An arginine projecting from a helix, with two more along the next turn, marked the binding site on the target, a DUF982 domain-containing protein from Devosia. The binder was a nanobody, numbered here sequentially along its chain. All structures and binding effects were model predictions, and experiments might show otherwise.

Target: MGLRNFASPVTLKSNVKSTRTFRVNNAADALDYLERFWRGARTREYRRAYAVCQSAVENLASAEAARGYLVAAAEGAGLLYRRSGHSQHAQ

Starting nanobody: QVQLVESGGGLVQAGGSLRLSCAASGFTSRIIMMHWYRQAPGKEREWVAAIAIRGGKTHYADSVKGRFTISRDNAKNTVYLQMNSLKPEDTAVYYCNVDTLDERQRLPEYWGQGTQVTVSS

A model of the two together, with the target as the first chain:
Amino acid sequence: MGLRNFASPVTLKSNVKSTRTFRVNNAADALDYLERFWRGARTREYRRAYAVCQSAVENLASAEAARGYLVAAAEGAGLLYRRSGHSQHAQ
Amino acid sequence: QVQLVESGGGLVQAGGSLRLSCAASGFTSRIIMMHWYRQAPGKEREWVAAIAIRGGKTHYADSVKGRFTISRDNAKNTVYLQMNSLKPEDTAVYYCNVDTLDERQRLPEYWGQGTQVTVSS
């Protein structure tokens, strides 16, 4: 695949209450997540993220633009997994 | 110079069909998605359908699924809305809207003048 990975991966949930997480390393992973595992509302931000990720797969948008749109959509839907500043909270 | 021009509206009887068009021009950023919205008198503007420029992924509001089809001209920044099985509830001014790529994630919003669709019973 001619895709560039994100500079850092995005860790996402399928819904607000899920304990399962998905590690997204590039725009192709992002499209798979958005199509198959997104259980939140398909908002305008969701639609934008999907479109930019598709463009990035075709090398018509940067990997970092795709990552940014994905994060914005997930954050607005409460699906962005965020560690606290103290990693020990993961347990 | 940014311009969005909707056309194709009119008066049609319930059960009828109309095809709306929207032409976009004057954009300096890449258009990534085109949308249709509508606004009925006394109601808030509601989203109807969207299509991604790359890959052609379509999205529809539940109220129009199966009756409306969004499409685009591959050679132009033109989007269409084929509206079939029209109902009086579809009466509204229809607007197109675009999203452009902004790497800072600030997305400008651009609106056209709209085109009136009136569905009589």
């Amino acid at each position: 695949m001619g895709l560039r990975n994100f500079a850092s991966p995005v860790t996402l949930k399928s819904n607000v209450k899920s304990t399962r997480t998905f590690r997204v390393n590039n725009a192709a992973d992002a499209l798979d997540y958005l199509e198959r595992f997104w259980r939140g509302a398909r908002t305008r931000e969701y639609r934008r993220a999907y479109a930019v990720c598709q463009s990035a797969v075709e090398n018509l948008a940067s990997a970092e633009a795709a990552r940014g749109y994905l994060v914005a959509a997930a954050e607005g839907a409460g699906l962005l997994y965020r560690r606290s500043g103290h990693s020990q909270h993961a347990q | 110079q940014v311009q969005l021009v909707e056309s194709g509206g009119g008066l049609v009887q319930a059960g009828g069909s109309l095809r709306l068009s929207c032409a976009a021009s004057g954009f300096t950023s890449r258009i990534i998605m085109m949308h249709w919205y509508r606004q009925a008198p006394g109601k808030e503007r509601e989203w109807v359908a969207a299509i991604a420029i790359r890959g052609g992924k379509t999205h529809y509001a539940d109220s129009v699924k199966g009756r409306f089809t969004i499409s685009r001209d591959n050679a132009k920044n033109t989007v269409y809305l084929q509206m079939n099985s029209l109902k009086p509830e579809d009466t509204a001014v229809y607007y197109c809207n675009v999203d452009t790529l902004d790497e800072r994630q600030r997305l400008p919003e651009y609106w056209g003048q709209g085109t009136q669709v009136t569905v009589s019973s």

The first candidate, L101A, shortened a CDR3 leucine that lay against the target's Val52, Ala61 and Tyr69. With L101A, the model suggested, the binder might well bind far less avidly than the starting design, which remained the incumbent. No reliable pose emerged. Alanine was probably too small to cover this hydrophobic patch.

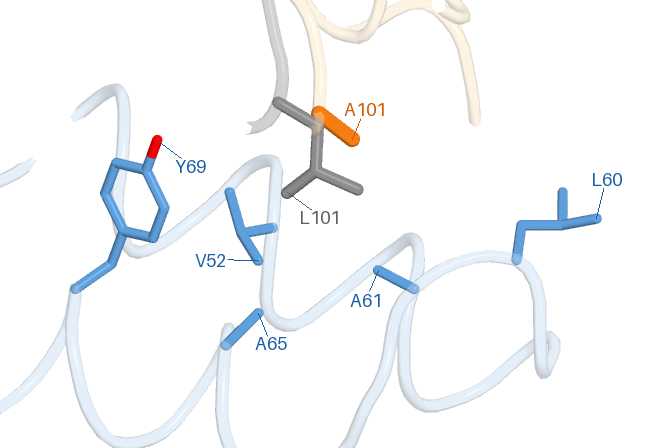
L101A near target Val52, Ala61 and Tyr69, with the old side chain gray, the new one orange and target residues blue. Here and below, any dashes link polar atoms that lie close in one sampled model; the text counts only contacts that most of the models share.

D99P replaced a CDR3 aspartate that formed salt bridges with target Arg44 and Arg48. In predicted binding, the incumbent held a large advantage. The variant could not be placed with confidence. Proline removed the charge and restricted the backbone, and either could have hurt.

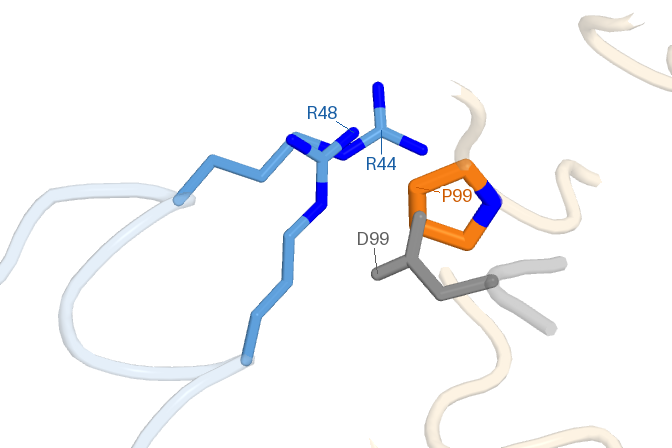
D99P laid onto the earlier design's pose, beside target Arg44 and Arg48.

E109A removed another CDR3 acid, also paired with target Arg44. The likely effect was much weaker predicted binding. The pose was uncertain, suggesting that the arginine cluster favored more than one acidic partner.

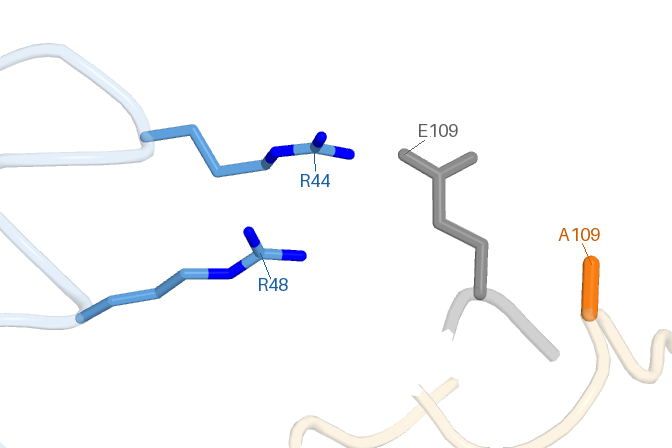
E109A beside target Arg44 and Arg48.

G55R put a long side chain on a CDR2 glycine that grazed target Gln54 and Glu58. Against the incumbent, it was computed to be far weaker. Arg55 packed on both residues and formed a salt bridge with Glu58, so its contacts did not explain the loss. The loop may have needed glycine's backbone freedom.

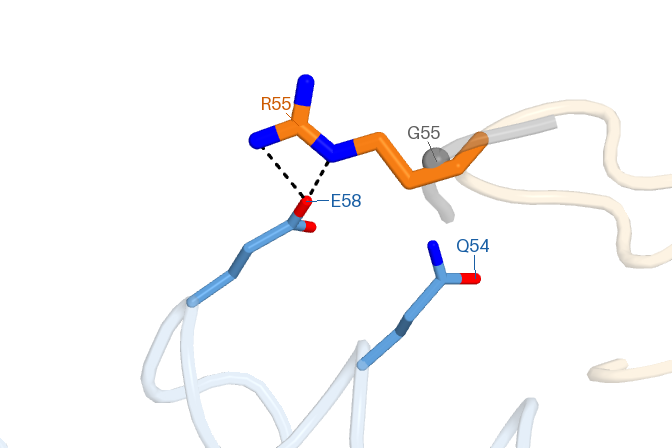
G55R beside target Gln54 and Glu58.

H59V replaced a CDR2 histidine resting on target Arg47. The binder was expected to hold the target much less avidly, and no dependable pose was found. A flat ring may have suited the arginine better than a short, branched side chain.

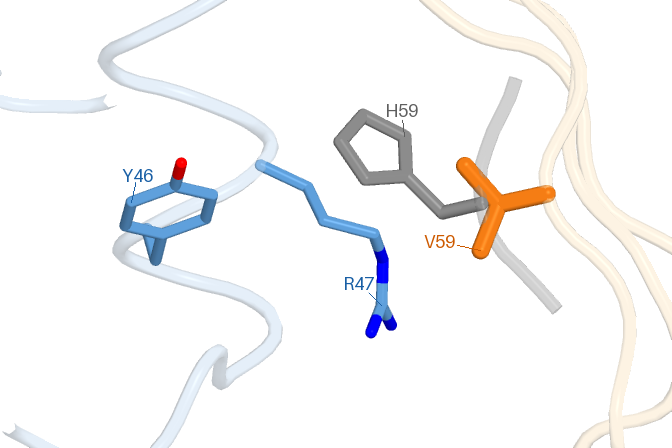
H59V beside target Tyr46 and Arg47.

N97K exchanged a CDR3 asparagine that hydrogen-bonded to target Arg44. The predicted advantage went to the incumbent. Lys97 sat close to target Arg48, while the binder's Tyr37 and Asp99 lost their bonds to Arg44. The added positive charge probably repelled the arginines.

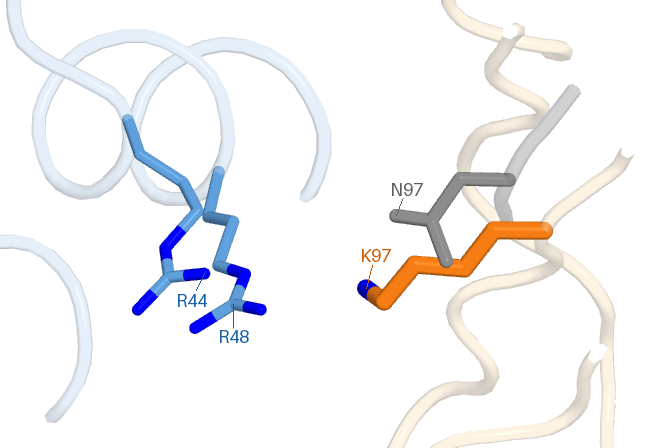
N97K beside target Arg44 and Arg48.

V98L enlarged a CDR3 valine at the very edge of contact with target Arg44. Binding came out weaker in the model. Leu98 made no lasting contact, and the binder's Asn97 and Glu109 both let go of Arg44. The extra bulk may have displaced the loop.

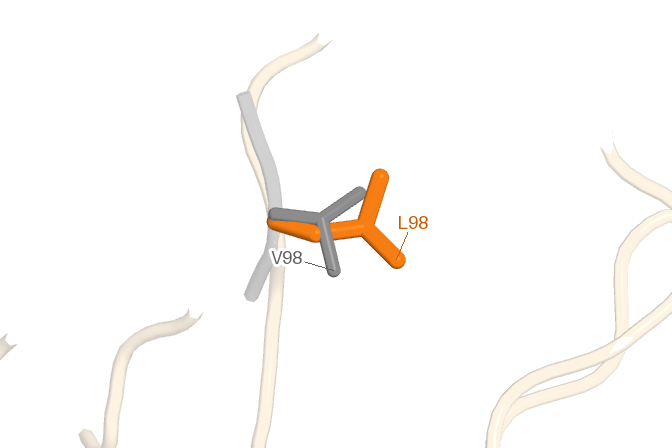
V98L, with no target residue close enough to be drawn.

L107Q made a CDR3 position polar where leucine had packed on target Arg48 and Tyr69. Variant and incumbent were predicted to be about equivalent, and the incumbent stayed. Gln107 only brushed those residues, so the packing appeared dispensable.

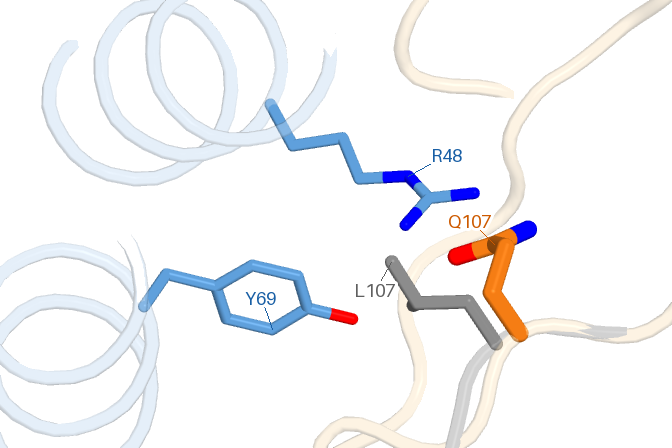
L107Q beside target Arg48 and Tyr69.

N97S shortened the binder's asparagine that hydrogen-bonded to target Arg44. The binder was expected to bind much as before, and the replacement was not kept. Ser97 preserved the hydrogen bond. A small, neutral polar group apparently sufficed where lysine had been disruptive.

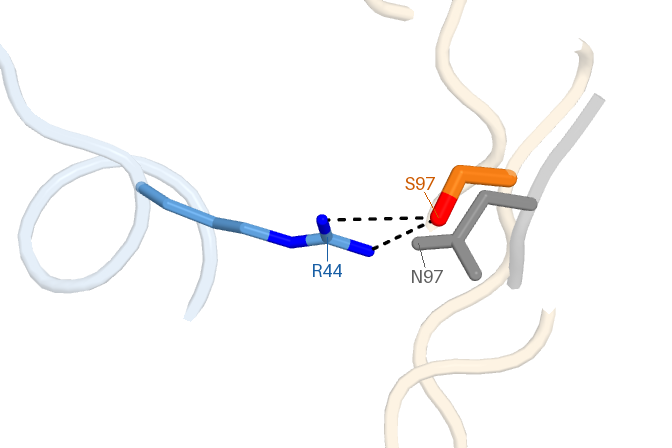
N97S beside target Arg44.

R54V replaced a CDR2 arginine that lay across target Ser55, Glu58 and Leu60 and formed a salt bridge with Glu58. The predicted advantage went to the variant, which became the incumbent. Val54 kept the packing and added target Gln54. Elsewhere, the binder's Met33 gained target Ala51, while its Asn97 and Glu109 lost their bonds to Arg44. A compact fit against the helix seemed to be worth more than the ion pair.

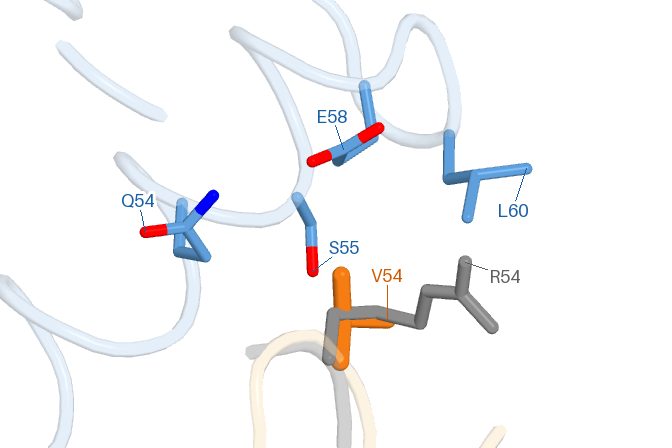
R54V among target Gln54, Ser55, Glu58 and Leu60.

D99G, made on the new incumbent, removed the aspartate bridging target Arg44 and Arg48. The likely effect was a large drop in predicted binding, and no trustworthy pose resulted. Flexible glycine had now fared as poorly as rigid proline, which pointed to the missing carboxylate.

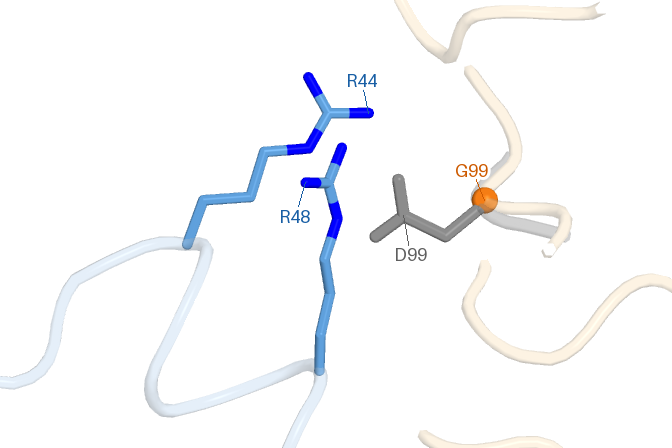
D99G laid onto the earlier design's pose, beside target Arg44 and Arg48.

A50I enlarged a CDR2 alanine that lightly touched target Arg47. Against the incumbent, it was modelled as far weaker, with no clear placement. Isoleucine may have crowded the space where the binder's Met33, Trp47 and His59 met that arginine.

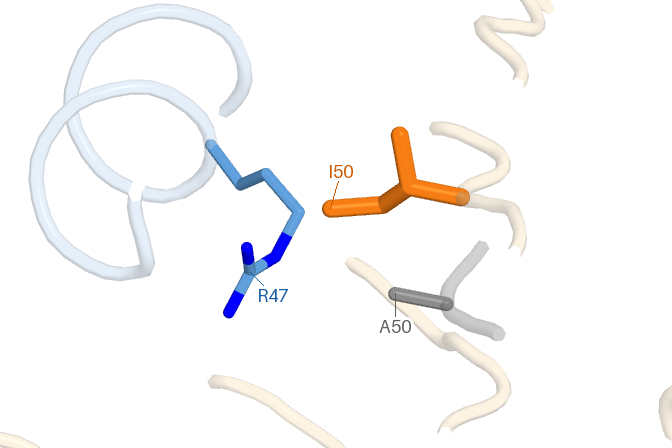
A50I beside target Arg47.

V54L lengthened the binder's valine lying on target Gln54, Ser55, Glu58 and Leu60. With V54L, the model indicated, the binder might well bind less avidly. Leu54 touched the same residues, and the binder even gained contacts with Arg44, so contacts alone gave no explanation. Since valine had also beaten arginine, the position probably preferred a short side chain.

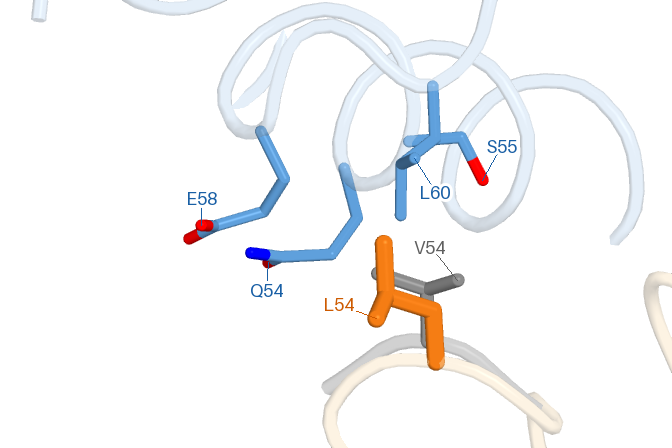
V54L among target Gln54, Ser55, Glu58 and Leu60.

D99E added a methylene to the binder's acid paired with target Arg44 and Arg48. The variant had the advantage in predicted binding and became the incumbent, carrying R54V/D99E. Glu99 kept both salt bridges, and the pose shifted. The binder's Arg30 and Ile32 picked up packing on target Leu60 and Ala51, while its Leu101 traded Val52 and Tyr69 for Ala61. The longer reach may have let the nanobody settle better without giving up the charge pairing.

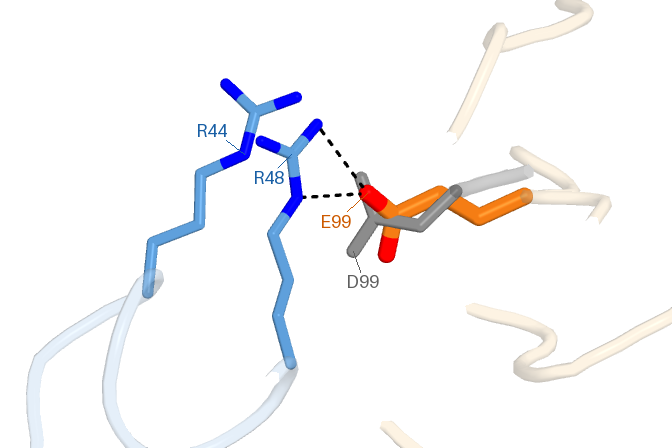
D99E beside target Arg44 and Arg48.

K57L replaced a CDR2 lysine that formed a salt bridge with target Glu35, packed on Tyr50 and lay near the like-charged Arg42. Predicted binding became much weaker. Leu57 retained only the Tyr50 packing. The salt bridge apparently outweighed any repulsion from Arg42.

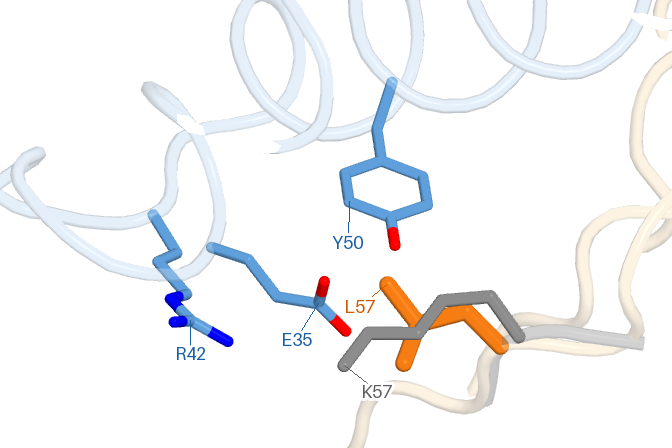
K57L beside target Glu35, Arg42 and Tyr50.

L107I changed the branching of the binder's leucine, which now touched target Arg48, Val52 and Tyr69. The two designs were computed to be roughly equivalent, and the incumbent stayed. Ile107 kept Arg48 and Tyr69 but lost Val52. As with glutamine, the position seemed tolerant.

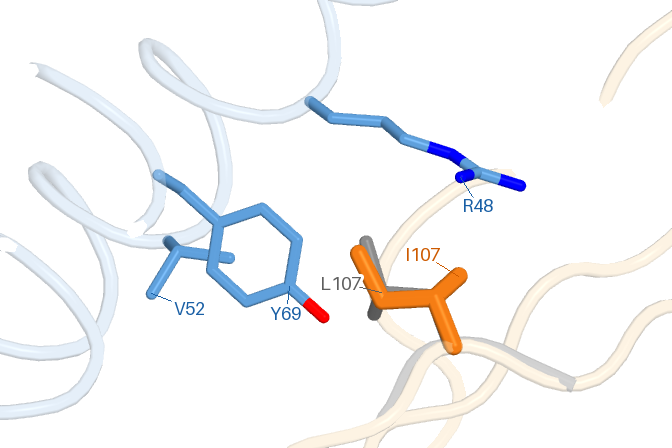
L107I beside target Arg48, Val52 and Tyr69.

E109L replaced the binder's glutamate, which in the incumbent was again paired with target Arg44. The binder was predicted to bind less avidly. Leu109 found no stable partner, and the binder's Gln105 lost its hold on target Ala65 and Tyr69. Together with the alanine result, this suggested a preference for an acid, although R54V had improved while losing this bridge.

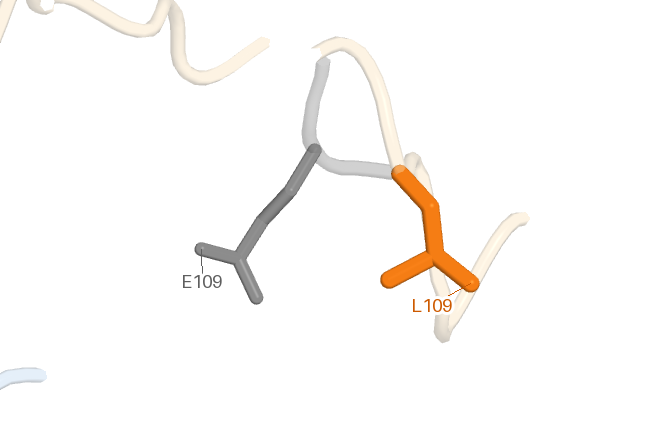
E109L, with the old binder laid onto the new pose and no target residue close enough to be drawn.

The best design overall was R54V/D99E, with a confidently modelled interface and predicted binding far better than the start.

Final nanobody: QVQLVESGGGLVQAGGSLRLSCAASGFTSRIIMMHWYRQAPGKEREWVAAIAIVGGKTHYADSVKGRFTISRDNAKNTVYLQMNSLKPEDTAVYYCNVETLDERQRLPEYWGQGTQVTVSS

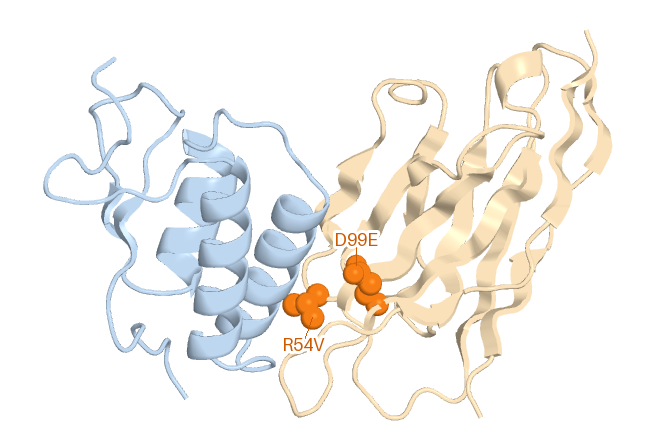
The whole final complex, with the target pale blue, the binder pale orange and the side chains that differ from the start as orange spheres.

For this target, the predictions favored acids facing the Arg44 and Arg48 cluster: glutamate over aspartate at binder position 99, and glutamate at 109. They also favored Lys57 opposite target Glu35, a compact Val54 against the helix at target Gln54 to Glu58, His59 on target Arg47, and leucine over alanine at 101, near target Ala61. Binder position 97 accepted asparagine or serine, and 107 accepted leucine, isoleucine or glutamine.

The predictions disfavored stripping charge from binder positions 57, 99 or 109, placing a positive charge at 97, and adding bulk at the binder's Ala50, Val54, Gly55 or Val98. A new salt bridge alone did not ensure better predicted binding, and the fit of the side chain appeared to matter as well.